Nanobody variants against a Lactobacillus PTS EIIA type-2 domain-containing protein

The target is a PTS EIIA type-2 domain-containing protein from Lactobacillus, or possibly one domain of it. Its site combines hydrophobic residues on helices, strands and loops with several lysines and arginines.

Target sequence: MSDKQSTESKSSDDFFIKINVDQKITKKELFSLISKSVASKKKLSQKELFKSLQAREQVKNTSFGNGIAFPHIILEENVIPNLIICKLAQKIDEWKCPDSTAVDTCFILLISRKSQKNSPRIKRLIKIFRKFADKNVISKISQCQTAEEIEKYL

Starting nanobody (VHH) sequence: QVQLQESGGGLVQPGGSLRLSCAASGFNLSDASMSWVRQAPGEGREWVSGIMVIIDFTDYADSVKGRFTIARDNVKNTLYLLMDSLKSDDTAVYYCAKSFDLPGVRSLERVPSWGQGTQVTVSS

Computed backbone of the complex, before any changes:
Amino acid sequence: MSDKQSTESKSSDDFFIKINVDQKITKKELFSLISKSVASKKKLSQKELFKSLQAREQVKNTSFGNGIAFPHIILEENVIPNLIICKLAQKIDEWKCPDSTAVDTCFILLISRKSQKNSPRIKRLIKIFRKFADKNVISKISQCQTAEEIEKYL
Amino acid sequence: QVQLQESGGGLVQPGGSLRLSCAASGFNLSDASMSWVRQAPGEGREWVSGIMVIIDFTDYADSVKGRFTIARDNVKNTLYLLMDSLKSDDTAVYYCAKSFDLPGVRSLERVPSWGQGTQVTVSS
Repeated sequence: MSDKQSTESKSSDDFFIKINVDQKITKKELFSLISKSVASKKKLSQKELFKSLQAREQVKNTSFGNGIAFPHIILEENVIPNLIICKLAQKIDEWKCPDSTAVDTCFILLISRKSQKNSPRIKRLIKIFRKFADKNVISKISQCQTAEEIEKYL
Repeated sequence: QVQLQESGGGLVQPGGSLRLSCAASGFNLSDASMSWVRQAPGEGREWVSGIMVIIDFTDYADSVKGRFTIARDNVKNTLYLLMDSLKSDDTAVYYCAKSFDLPGVRSLERVPSWGQGTQVTVSS
């Protein structure tokens, strides 16, 4: 008797929010699209999600390199943490990384300031963020064409 | 405006311990990614340790792993570096820095704000 079905299905579906964008889009339009999608899935305020994204980006551009950026959504209310994987078929030319690549991939942290730091989901986030520090992993991710492909390296 | 002020350096013998402090103002430490960076005489700056405070992700350079501990006190808005088993190779000016929010960043090009530094000298 195998118990793998319930673990694989629930863990993969519950943790990642995957968004693929095929059309040309600006940074602001992307933040609006992400906010709308997440608000629907998590039953959260679209306006508050958008404000949180903008507030983080105004502090310091989250573009990292290899066309990858790391926006944040940090909320005061309790939410179950998620990692949002957003892949753009068409890069945002005006949103540049320090290595001069244009952003085509986002990993967005959705978290509450009230999150328990020792929870299984926070521990999983830490393991994933450690992978982002590996340049070989970043290189492989930058070559993916969909959020589903990217997820396989996390 | 972001301000960072390091303290706690000094002269110690090999095997000794020190605790460095970094008082932060102009931003909430609990929302930040922070690093310790050092510069030895005649050398470039070397990343030592970092923390992404919101999820408590910490990382260390191989040269200090197991000997140094990065910590923080969100109430005092203060970052710490607890240094044990100090070696002469640890002699440097130590800086705290507000970094990008990506944990494990080991590049100095991604560190937008620096403190003034505090001298650590390990000498027999």

Numbering is sequential along each chain. All structures and shifts in binding are computed, not measured.

At the start, the binder's CDR2 sets M52, I54, I55 and F57 against a hydrophobic surface that includes target I111, I122, I126 and F129. In CDR3, F100 lies against target K60, L102 against F64 and F70, and P103 against F129. Binder D31, D59 and D101 form salt bridges with target R113, R130 and R56, respectively.

Round 1 changes I to W at position 54, and the variant is predicted to fall far short of the running best, here the starting design. Binder I54 rests on target I74 and I111 and makes a backbone hydrogen bond to K117. The variant cannot be placed reliably, but the indole may be too bulky for this space.

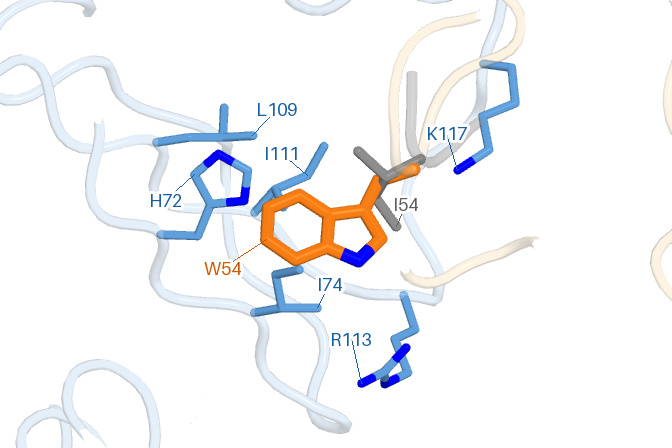
I to W at position 54, overlaid on the earlier pose, with the old side chain gray, the new one orange and target residues including I74, I111 and K117 blue. Only one of the repeated predictions is pictured each time, with dashes for its possible hydrogen bonds; the text counts only contacts that most of the models share.

When round 2 introduces F to I at position 57 and D to E at position 101, predicted binding is weakened. Binder F57 covers target I126, F129 and R130, while D101 pairs with target R56. No dependable pose emerges, so the loss could reflect the missing ring, the longer acidic side chain or both.

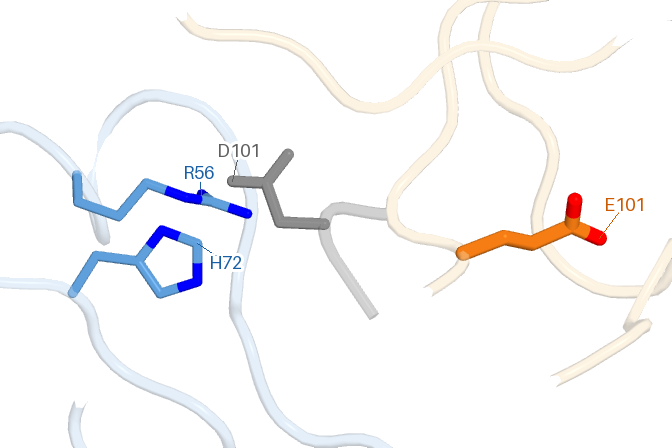
D to E at position 101, overlaid on the earlier pose, with target R56 and H72.

In round 3, I to D at position 54 gives an estimated affinity far below that of the running best. The new contacts are uncertain, but a carboxylate is probably costly to bury against target I74 and I111, where isoleucine offers a nonpolar surface.

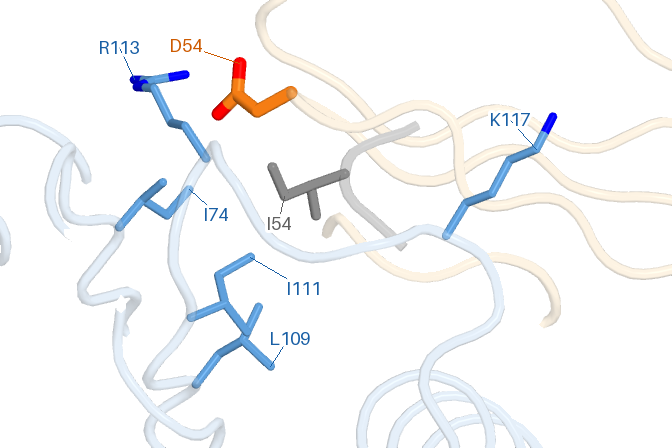
I to D at position 54, with target I74, I111 and K117.

The predicted outcome of round 4, R to F at position 110, is a large loss of binding. Binder R110, in CDR3, only grazes target S63 and P98, and the variant has no trustworthy placement. Such light contacts do not explain the size of the loss.

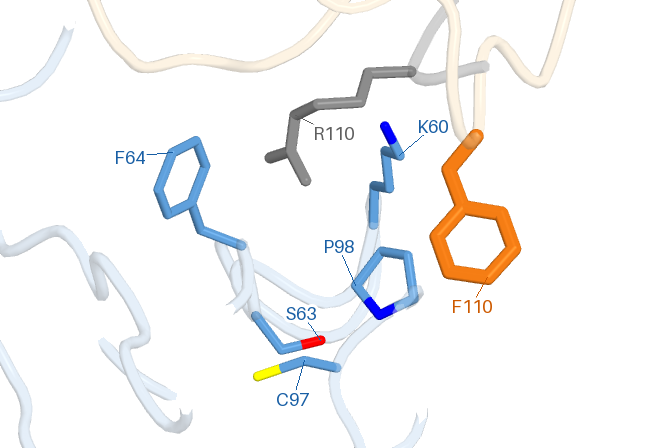
R to F at position 110, with target K60, S63, F64 and P98.

Round 5 combines V to Q at position 53 with F to Y at position 100, and modelled binding greatly underperforms the running best. Binder V53 just brushes target K117, and F100 leans on target K60. With the variant's pose unresolved, neither the added amide nor the added hydroxyl can be singled out.

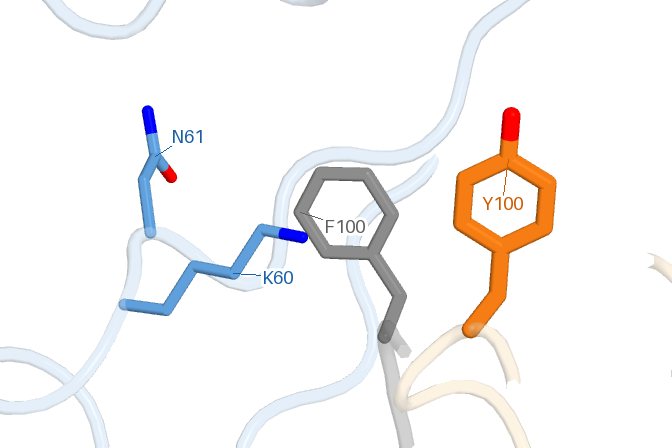
F to Y at position 100, with target K60 and N61.

When I to V at position 55 is introduced in round 6, predicted binding is sharply weakened. Binder I55 sits against the helical target residues I122 and I126. Valine is one carbon smaller and may leave this contact underfilled, although no reliable pose confirms it.

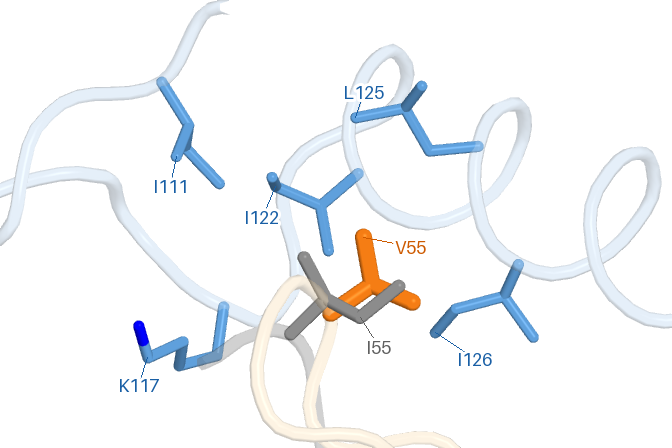
I to V at position 55, overlaid on the earlier pose, with target I122, L125 and I126.

Round 7 pairs I to T at position 55 with P to Q at position 112, and affinity is estimated to be much lower than that of the running best. The variant's contacts cannot be assigned. Threonine, small like valine and also polar, seems a poor match for target I122 and I126, but replacing binder P112, which skims target K60, may contribute too.

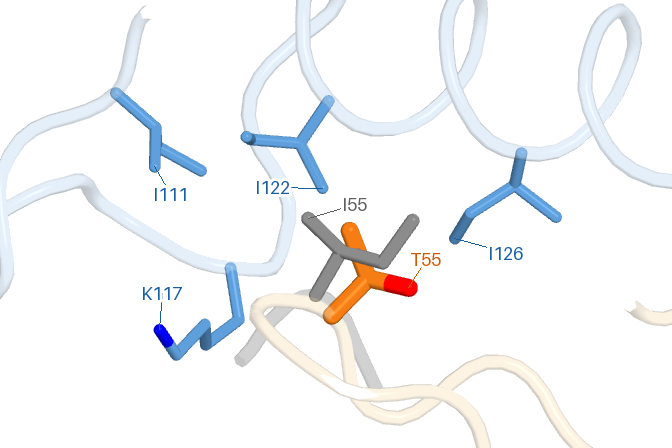
I to T at position 55, overlaid on the earlier pose, with target I122 and I126.

In round 8, the computed outcome of F to D at position 100 with P to D at position 112 is a gain in binding. Previously, binder F100 lies along target K60 and P112 hardly reaches it. Now both aspartates form salt bridges with the lysine, and D100 still packs against it. Charge pairing plausibly explains the gain, though neither change is tested alone. Both are carried forward.

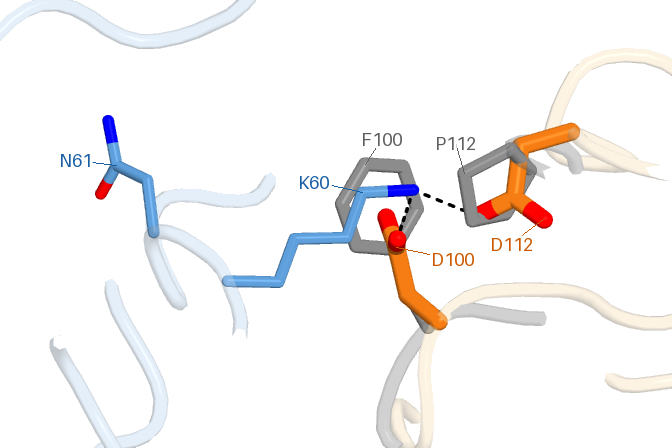
F to D at position 100 and P to D at position 112, with target K60 and N61.

Round 9 changes S to G at position 30, and predicted binding parallels the running best. The serine, in CDR1, has only a glancing contact with target R113 and glycine has no lasting one, suggesting that this side chain adds little. The change is not kept.

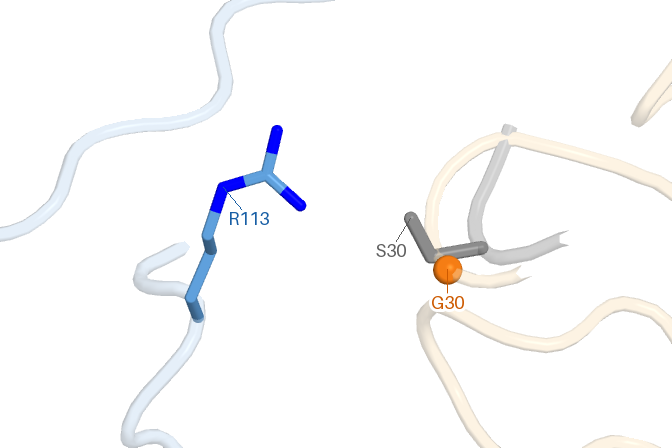
S to G at position 30, with target R113.

When round 10 introduces L to M at position 102, modelled binding is essentially unchanged. Methionine preserves leucine's packing against target F64 and F70 and also reaches T62. A nonpolar side chain of similar size apparently serves about as well, and leucine stays.

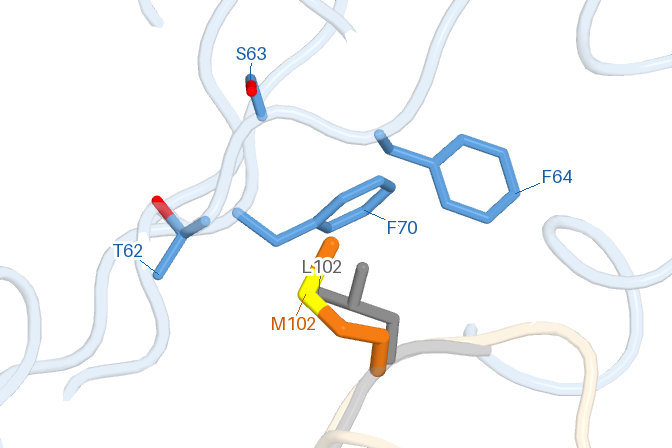
L to M at position 102, with target T62, F64 and F70.

In round 11, I to L at position 55 gives an estimated affinity higher than that of the running best. Binder I55 at this stage contacts target I126 and F129, whereas leucine meets L109, L125 and F129. Binder P103 also gains packing against target F64. Unlike valine and threonine, leucine keeps the full nonpolar volume, and its branch farther from the backbone may fit this surface better. The change is carried forward.

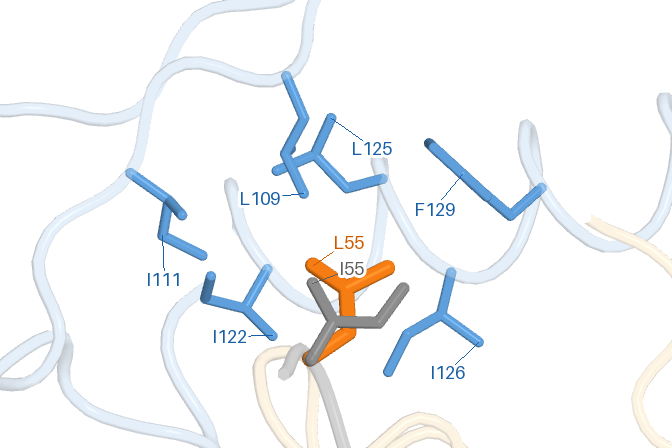
I to L at position 55, with target L109, L125, I126 and F129.

The predicted outcome of round 12, D to G at position 31, is a loss of binding. Binder D31 forms a salt bridge with target R113, while glycine makes no persistent contact. Added packing of binder D100 on target K60 apparently cannot offset the missing charge pair, and D31 is retained.

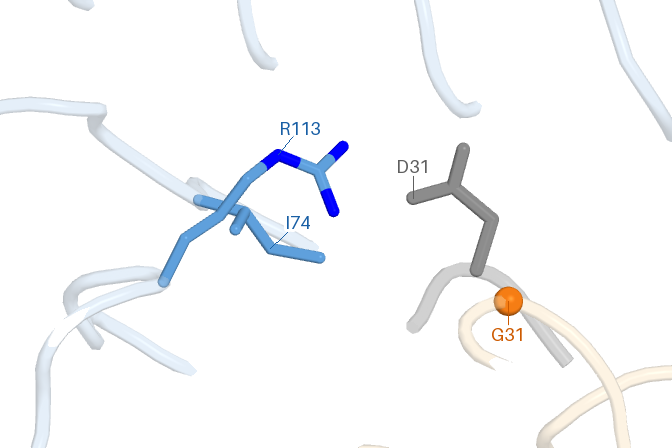
D to G at position 31, with target I74 and R113.

Round 13 changes M to V at position 52, and computed binding trails the running best by a wide margin. Methionine reaches target F129, but the shorter valine holds no stable contact. Binder L55 also loses target L109, and binder F57 loses F129, suggesting that methionine supports the packing of its CDR2 neighbours. The running best stands.

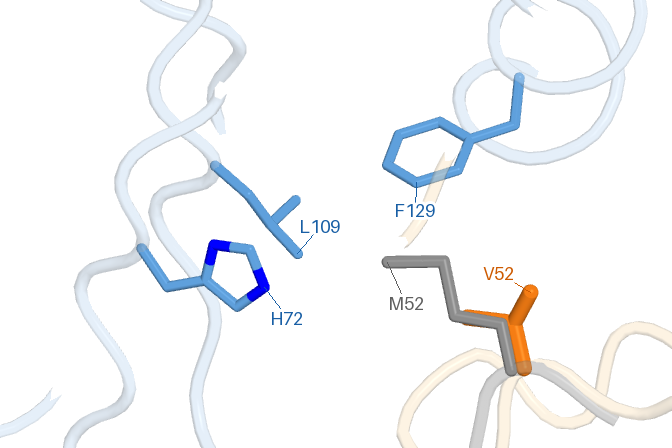
M to V at position 52, with target H72, L109 and F129.

When G to F at position 104 is introduced in round 14, predicted binding is improved. Glycine lightly touches target A133 and phenylalanine has no consistent target partner, so direct contact does not explain the gain. Elsewhere, binder L55 trades target L109 for I122 and I126. Binder D100 gains a backbone hydrogen bond to target R56 but loses its salt bridge with K60, and binder D101 loses a hydrogen bond to target H72. Replacing a flexible glycine may reshape CDR3. The change is carried forward.

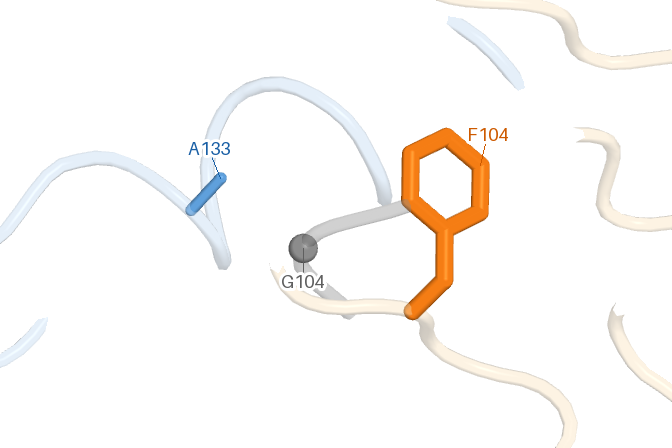
G to F at position 104, with target A133.

In round 15, I to L at position 54 gives an estimated affinity far lower than that of the running best. Binder I54 now packs against target I111 and R113 and retains its backbone hydrogen bond to K117, whereas leucine keeps only R113. The pose shifts, parting binder M52 from target F129 and binder L55 from target L125 and I126, while new contacts form with target S115, K123 and H72. Since tryptophan and aspartate also fare poorly, this position seems to need isoleucine's shape as well as its hydrophobicity. Isoleucine stays.

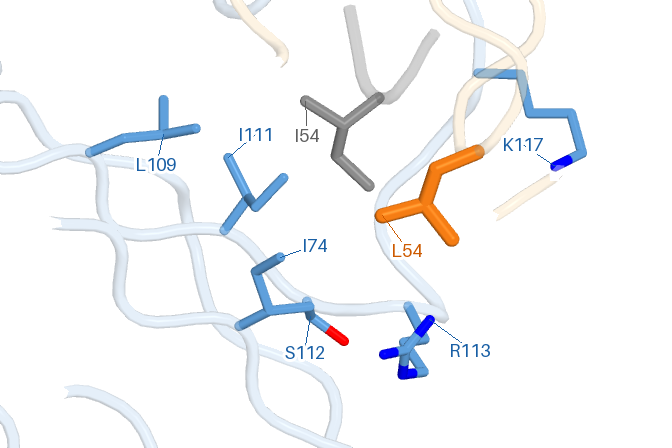
I to L at position 54, with target I111, R113 and K117.

The modelled outcome of round 16, L to A at position 102, is a large loss of binding. Leucine at this stage rests on target H72, while alanine scarcely reaches F70, H72 and F129. Binder P103 picks up target F132, but binder D100 loses target V59, and binder D101 loses its salt bridge with target K60 and its packing on F64. Given that methionine is tolerated earlier, nonpolar bulk probably helps seat the loop. The change is not kept.

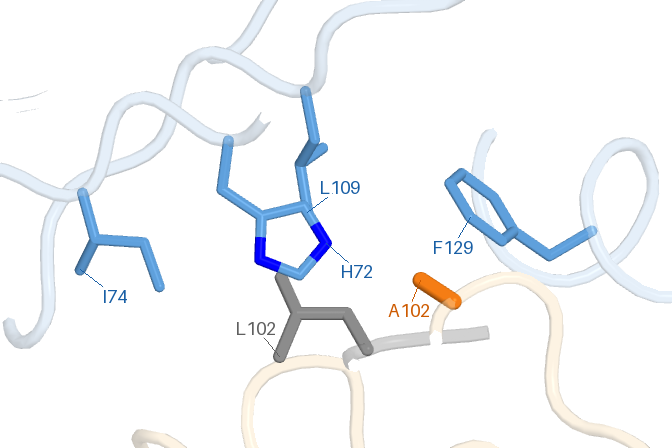
L to A at position 102, with target H72 and F129.

The best design overall is that of round 14, which is predicted to bind far better than the start, with a confidently modelled interface. It carries I to L at position 55, F to D at position 100, G to F at position 104 and P to D at position 112.

Final sequence: QVQLQESGGGLVQPGGSLRLSCAASGFNLSDASMSWVRQAPGEGREWVSGIMVILDFTDYADSVKGRFTIARDNVKNTLYLLMDSLKSDDTAVYYCAKSDDLPFVRSLERVDSWGQGTQVTVSS

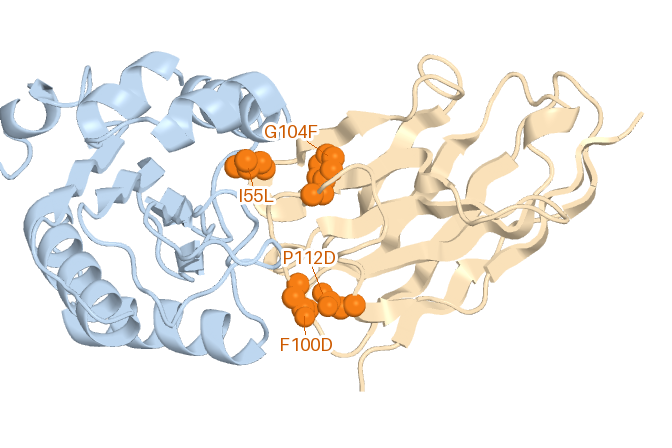
The whole final complex, with the target pale blue, the binder pale orange and side chains that differ from the start as orange spheres.

The predictions favor a binder with a closely fitted hydrophobic CDR2: a long methionine at 52 for target F129, isoleucine at 54 for target I111, and leucine at 55 for target I122, L125, I126 and F129, with binder F57 alongside. In CDR3 they favor leucine or methionine at 102, next to P103 on the target's aromatic residues. They also prefer arginine to phenylalanine at 110, where the final design hydrogen bonds to the backbone of target N61 and S63, and phenylalanine to glycine at 104, probably for indirect reasons.

Around this core, the predictions favor acidic side chains facing the target's basic ones: aspartate at 31 for R113, at 101 for R56 and K60, and jointly at 100 and 112 near K60. They disfavor smaller side chains at 52, 55 and 102, removal of the charge at 31, and a bulky, charged or even differently branched residue at 54.